Q: What surface of the target does this nanobody cover?

A: The target is an N-acetyltransferase domain-containing protein, and the binder lies across several of its strands and the neighbouring loops, reaching nearby helices. Every structure and outcome here is a computed prediction, not a laboratory measurement.

Q: Here is the target: MASDYCLLMRRDLTGDLPSGAWPEAFTLERYRPELAEAVHGLMHLGYQDGGGRVPALDSWRQHFESDAEYDPQLCLVARDAEGVVGVVQAWTSAYIKDLVVHPRARGQGLGRALLLQAFEIFRQRREAFVDLRVLEDNQRARGLYESVGMQVIRREQVPQATHST

And the starting binder: QVQLVESGGGLVQAGGSLRLSCAASGFDSSLFDNNWFRRAPGKEREFVAAIRARKGATFYTDSVQGRFTISRDHAKNTVSLQMNSLRPEDTAVYYCAATFVAIHEDLDYWGQGTRVTVSA

The predicted pose of the binder on its target:
């Protein structure tokens, strides 16, 4: 049964962050518009488990790149030998909009590593904390965020995703 | 039932003002990013203004900066767009949208639109 609740989670950045070396199997880069198709494809995989939808490439790209808080230096992309396998999209207000890891790259610490990179970038920008929202029933994602020291600071009721009309 | 209803459109002379309202029902709009978009005849829908849930930050497309003001009334669960110094180029159907952004979730709700016509 889909949850009617969403959790606002926060990582305090004023103290020590969890340690973790970047996994050698992956290379890290910042988003560039040339990566749009690969990142878009990866977003589809992440959204398969949720109630959300990913628009067609052109519409998605416009939304992604034209958001008022868009900063490609806050959009971290991970690659393996086969291509893009990880993305964290963050906004200039110290908000993580999305995080996706390709199934073939799971179990190798990539999601944690992307989050730690995002936290460090925001700490360098003198942000006191980083927030994200996750549906209450998304247990796998919540476990990851808790493992990097994010804490629930608010439980928010949201309307359930509706049918197309 | 989740619903957004725009009002306040109409016909106005260039240089005039209009105030659009977007009434939300079925959800707390303060938890959402609230946006105004517009679609002029023969053109694609374009972003006009936004007010973010977090921190209440506001953003405007360049062509309306300084003329339009987006605001939120939490008690009435409404978002408004004050449009001053209107130009014929502002003629469009104006749409209110509310977006909830969470990991792997983009929940968008759209109103039906309200027509604004700015005569020379």
């Amino acid at each position: 049964m889909a949850s009617d609740y969403c959790l606002l989670m926060r990582r305090d950045l004023t103290g020590d962050l969890p340690s973790g070396a970047w996994p050698e199997a992956f290379t890290l880069e910042r988003y560039r518009p040339e990566l749009a198709e690969a990142v878009h494809g990866l977003m589809h995989l992440g959204y398969q488990d949720g109630g959300g939808r990913v628009p067609a490439l052109d519409s998605w790209r416009q939304h992604f790149e034209s958001d008022a808080e868009y900063d490609p230096q806050l959009c971290l992309v991970a690659r393996d030998a086969e291509g893009v396998v990880g993305v964290v999209q963050a906004w200039t207000s110290a908000y993580i909009k999305d995080l996706v890891v390709h199934p073939r790259a799971r179990g190798q610490g990539l999601g944690r590593a992307l989050l730690l990179q995002a936290f460090e970038i925001f700490r360098q920008r003198r942000e006191a904390f980083v927030d994200l929202r996750v549906l209450e029933d998304n247990q796998r994602a919540r476990g990851l965020y808790e493992s990097v020291g994010m804490q629930v600071i608010r439980r928010e009721q949201v309307p359930q995703a509706t049918h197309s009309t | 039932q989740v619903q957004l209803v725009e009002s306040g459109g109409g016909l106005v002379q260039a240089g005039g003002s209009l105030r659009l309202s977007c009434a939300a029902s079925g959800f707390d709009s303060s938890l959402f990013d609230n946006n105004w978009f517009r679609r002029a005849p023969g053109k694609e829908r374009e972003f006009v203004a936004a007010i973010r849930a977090r921190k209440g930050a506001t953003f405007y497309t360049d062509s309306v900066q300084g003329r339009f003001t987006i605001s939120r009334d939490h008690a009435k669960n409404t978002v408004s767009l004050q449009m001053n110094s209107l130009r014929p180029e502002d003629t469009a159907v104006y749409y209110c949208a509310a977006t909830f952004v969470a990991i792997h979730e983009d929940l968008d709700y759209w109103g039906q639109g309200t027509r604004v016509t700015v005569s020379a």

Numbering runs sequentially along each chain, without an antibody scheme. Would the binder variant p.Asp33Asn bind better or worse than this starting reference?

A: Better, by prediction, so it becomes the reference. Either side chain at this CDR1 position only grazes target Trp91. Binder Arg54 newly rests against target Ser93, but the contacts do not clearly explain the gain.

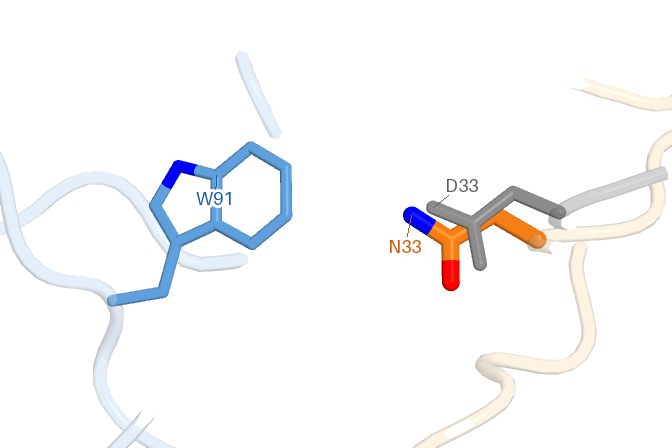
Close-up of p.Asp33Asn with target Trp91, showing the old side chain in gray, the new in orange and the target in blue. Here and below, any dashes link polar atoms that lie close in one sampled model; the text follows the consensus of the predictions, so the two can differ.

Q: Would p.Leu107Met be a step backward?

A: No, predicted binding stands still, and the reference stays. In CDR3, leucine skims target Val158 and Pro159, whereas methionine leans on Ala161. Binder Tyr109 loses its hydrogen bond to the target's Pro159 backbone, perhaps offsetting that contact.

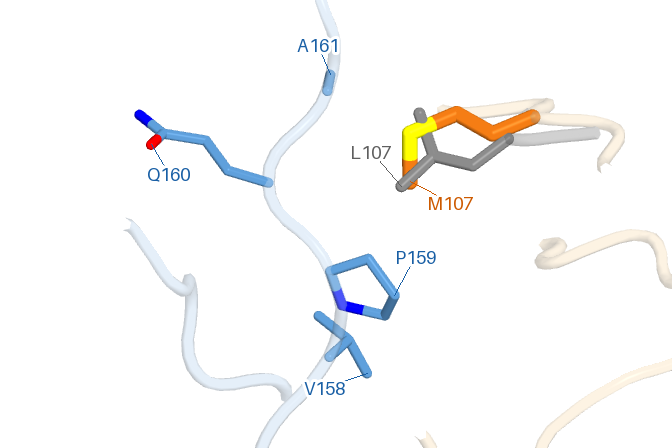
Mutation p.Leu107Met beside target Val158, Pro159, Gln160 and Ala161.

Q: What does p.Arg54Pro do to binding?

A: Improvement, predicted to be large, making this the reference. The CDR2 arginine forms a salt bridge with target Asp131 but sits near the target's positive Arg10. Proline nestles against target Leu8, Tyr95 and Asp131, while binder Lys55 takes over hydrogen bonds to the target backbone at Ser93 and Phe129. Less repulsion and a stiffer loop may outweigh the lost bridge.

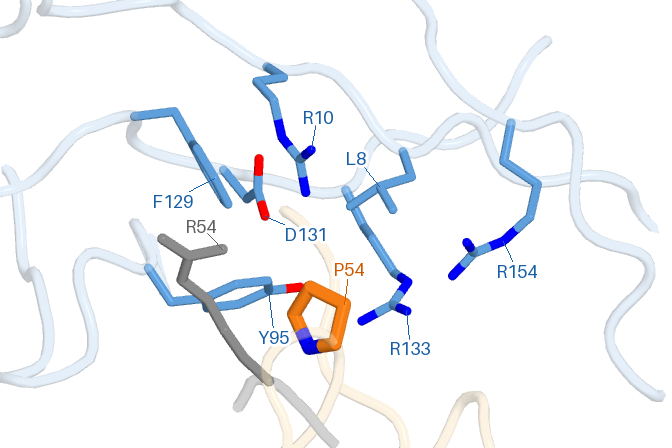
Mutation p.Arg54Pro among target Leu8, Arg10, Tyr95, Phe129 and Asp131.

Q: Does p.Arg52Met bind better or worse than the reference?

A: Far worse in the prediction, so it is dropped. Methionine keeps this CDR2 position against target Glu69 and Trp91 but loses arginine's salt bridges to Asp67 and Glu69. That acidic loop apparently needs a positive partner.

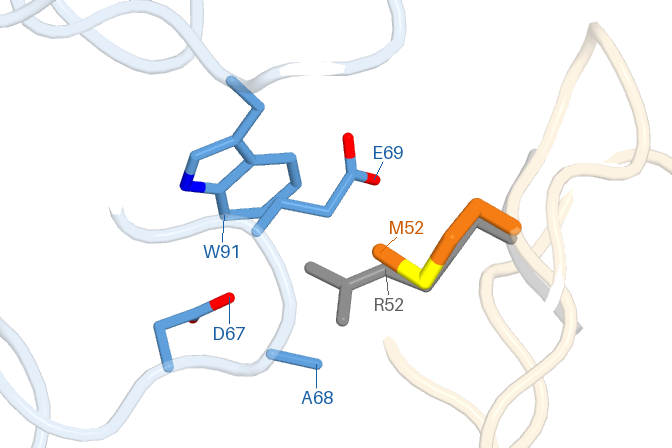
Mutation p.Arg52Met near target Asp67, Glu69 and Trp91.

Q: Would p.Pro54Glu/p.Ile103Glu/p.Glu105Gly set the binder back?

A: Yes, modelled binding worsens sharply, and none is kept. Binder Glu54 gives up target Tyr95 and Asp131, pairing with Arg154 but approaching negative Glu156. In CDR3, Glu103 shifts toward target Leu135 and Asn138, losing the backbone hydrogen bond with Arg133, and Gly105 lets go of target Leu135. No single mutation can be blamed.

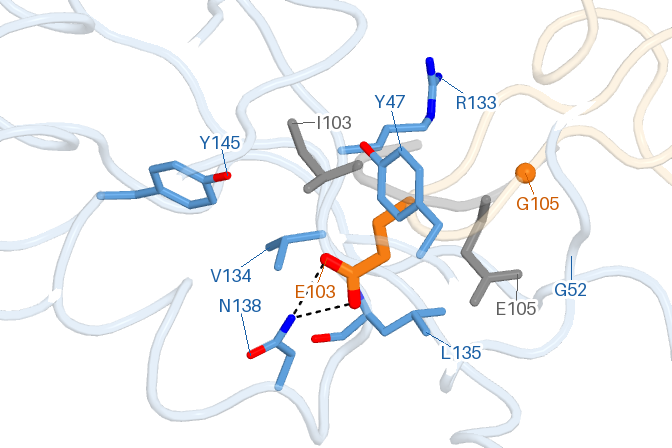
Mutations p.Ile103Glu/p.Glu105Gly with target Gly52, Arg133, Leu135 and Asn138.

Q: What verdict describes the effect of p.Thr58Ile/p.Leu107Ile/p.Asp108Thr?

A: Improvement, as computed, and all three enter the reference. Binder residue 107 moves from target Pro159 to Gln160, while binder positions 58 in CDR2 and 108 in CDR3 have no lasting target contact before or after. The contacts leave the gain unexplained.

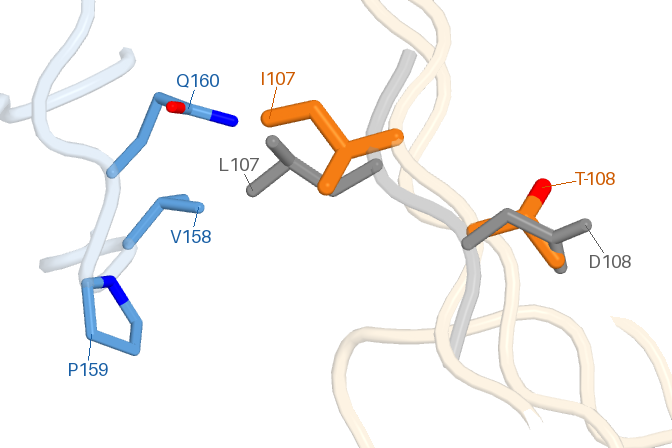
Mutations p.Leu107Ile/p.Asp108Thr beside target Val158, Pro159 and Gln160.

Q: Is p.Ala53Met/p.Ile58Thr/p.Glu105Leu better or worse than the reference?

A: Worse, by prediction, so the reference holds. In CDR2, Met53 loses alanine's faint touch on target Tyr95 and Arg133, position 58 stays clear of the target, and Pro54 parts from target Leu8. Binder Leu105 trades hydrogen bonds to the target's Gly51 and Gly52 backbone for contact with its Met1. This variant cannot separate the effects.

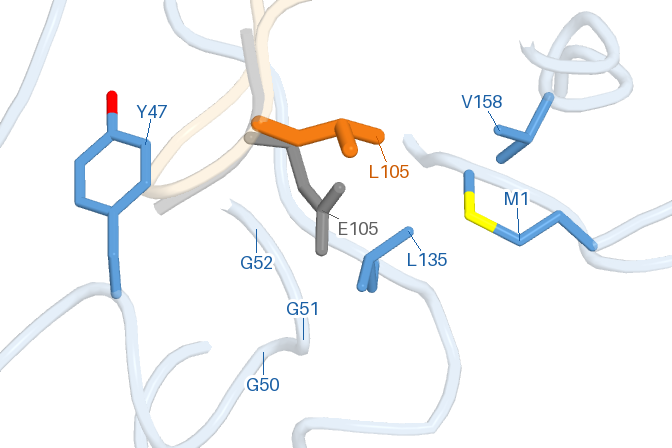
Mutation p.Glu105Leu with target Met1, Gly51, Gly52 and Leu135.

Q: Would p.Phe59Trp be a step backward?

A: Yes, predicted binding falls steeply, and Phe59 stays in CDR2. Phenylalanine lies against target Ala68 and Glu69, tryptophan against Asp67 and Ala68. Despite gains elsewhere, binder Phe47, Arg52 and Pro54 lose their packing against target Ala68, Glu69 and Leu8, respectively. The larger ring may unsettle its neighbours.

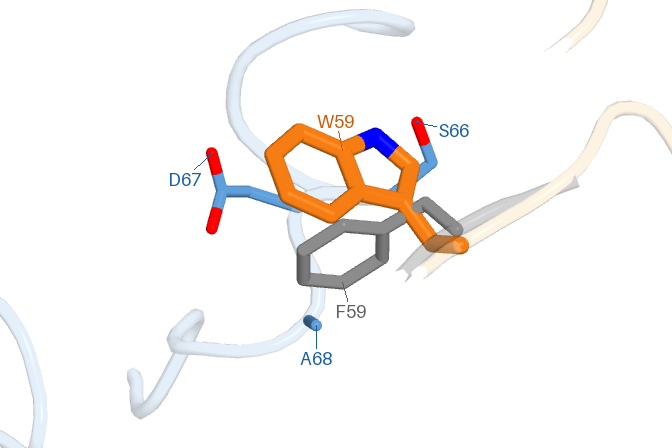
Mutation p.Phe59Trp near target Ser66, Asp67 and Ala68, with the old binder laid onto the new pose.

Q: What is the consequence of p.Glu105Leu alone?

A: None, with predicted binding about level, so Glu105 stays. Leucine forfeits the hydrogen bonds to target Gly51 and Gly52 and only brushes the surface, suggesting those bonds are dispensable. The earlier triple's decline therefore probably involves p.Ala53Met, p.Ile58Thr or the combination.

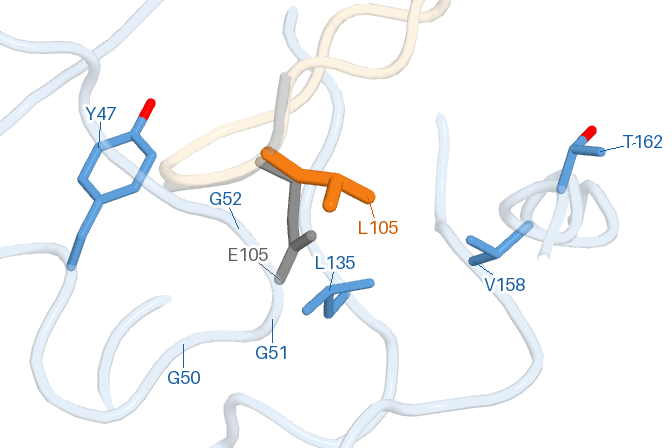
Mutation p.Glu105Leu among target Tyr47, Gly51, Gly52 and Leu135.

Q: Would p.Asn34Val bind better or worse?

A: Neither; it is predicted to bind about the same and is not kept. Neither side chain at this CDR1 position steadily touches the target.

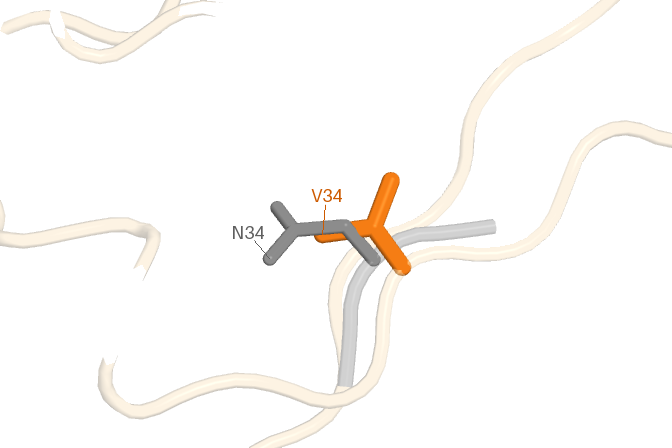
Mutation p.Asn34Val, with no target residue close enough to draw.

Q: Does p.Ala53Phe set the binder back?

A: No, computed binding holds level, and Ala53 stays. The ring firms up alanine's light contact with target Tyr95 and Arg133 and reaches Leu8. However, binder Pro54 loses target Leu8 and binder Phe47 loses target Ala68, so the changes may cancel.

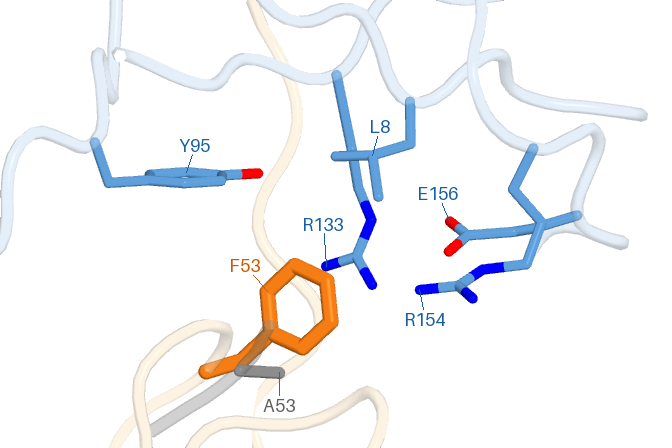
Mutation p.Ala53Phe with target Leu8, Tyr95 and Arg133.

Q: Give a verdict on the effect of p.Phe100Lys.

A: None, essentially, in the prediction, so the reference stands. Lysine retains this CDR3 phenylalanine's contacts with target Cys6, Arg133 and Val158, probably through its long hydrocarbon stem. A new salt bridge to target Glu156 may balance repulsion from Arg133.

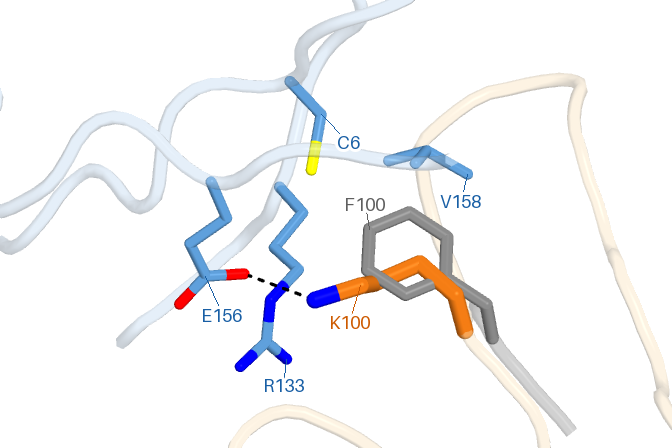
Mutation p.Phe100Lys among target Cys6, Arg133, Glu156 and Val158.

Q: Does p.Phe100Glu bind better or worse than the reference?

A: Far worse, as modelled, and it is dropped. Glutamate abandons the snug fit against target Cys6, Arg133 and Val158, merely skimming Val158 and Pro159. Binder Val101 also loses its backbone hydrogen bond to target Tyr95. A shorter, acidic side chain seems unable to cover this patch.

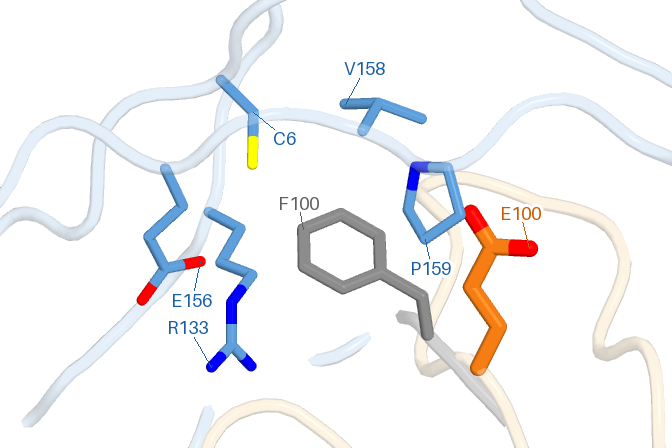
Mutation p.Phe100Glu near target Cys6, Arg133, Glu156 and Val158.

Q: Would p.Phe100Gln/p.Ala102Asp/p.Ile103Tyr be a step backward?

A: Yes, predicted binding worsens greatly, so none carries forward. Binder Gln100 scarcely reaches the target, Asp102 stays against target Arg133, and Tyr103 loses isoleucine's backbone pairing with that arginine. The binder shifts, and its His104 loses hydrogen bonds to target Gly46 and Asp98. Each mutation's share is unknown.

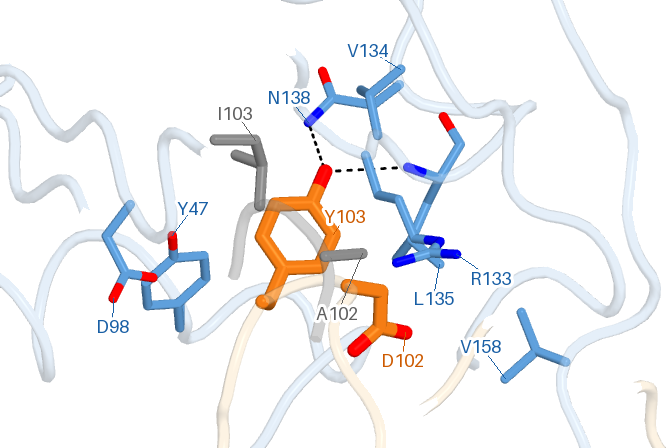
Mutations p.Ala102Asp/p.Ile103Tyr with target Asp98, Arg133 and Leu135.

Q: What effect does p.Phe100Trp have?

A: None to speak of in computed binding, so Phe100 stays. Tryptophan preserves the contacts with target Cys6, Arg133 and Val158 and adds Pro159, while binder Asp106 loses its salt bridge to target Lys97. As with lysine, covering the patch seems to suffice.

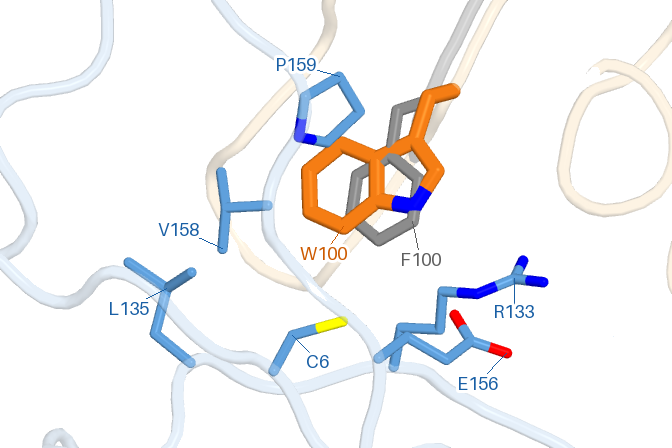
Mutation p.Phe100Trp beside target Cys6, Arg133, Val158 and Pro159.

Q: Which design ranks best overall?

A: The one carrying p.Asp33Asn/p.Arg54Pro/p.Thr58Ile/p.Leu107Ile/p.Asp108Thr. It is predicted to bind far better than the start, with a confidently modelled interface.

Its sequence is: QVQLVESGGGLVQAGGSLRLSCAASGFDSSLFNNNWFRRAPGKEREFVAAIRAPKGAIFYTDSVQGRFTISRDHAKNTVSLQMNSLRPEDTAVYYCAATFVAIHEDITYWGQGTRVTVSA

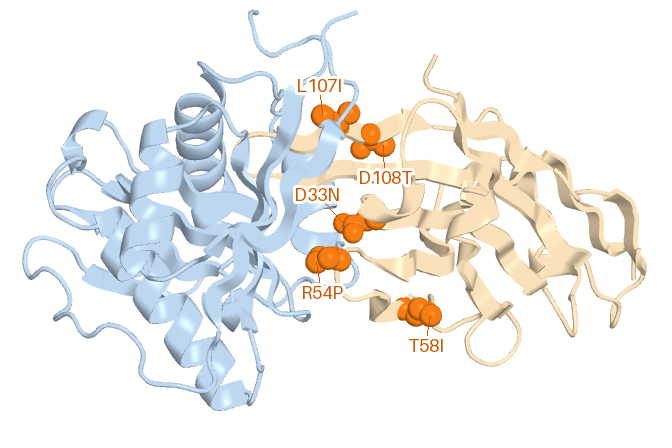
The whole final complex, with the target pale blue, the binder pale orange and side chains that differ from the start as orange spheres.

Q: What does this target want from a binder?

A: In CDR2, the predictions favor arginine at 52 facing target Asp67 and Glu69, phenylalanine at 59 on the same target loop, and compact, uncharged proline at 54, with neighbouring Lys55 bonding to the target backbone.

In CDR3, they favor an aromatic or long side chain at 100 covering target Cys6, Arg133 and Val158. Binder Val101, Ile103 and His104 supply packing and hydrogen bonds, though none is varied alone. Asparagine beats aspartate at binder position 33, and Ile58, Ile107 and Thr108 are favored as a group. Binder positions 34, 53 and 105 tolerate the single substitutions tried.

The predictions argue against removing the binder's charge at 52, enlarging its ring at 59, placing glutamate at 100, or combining mutations that break the backbone pairing of binder residue 103 with target Arg133.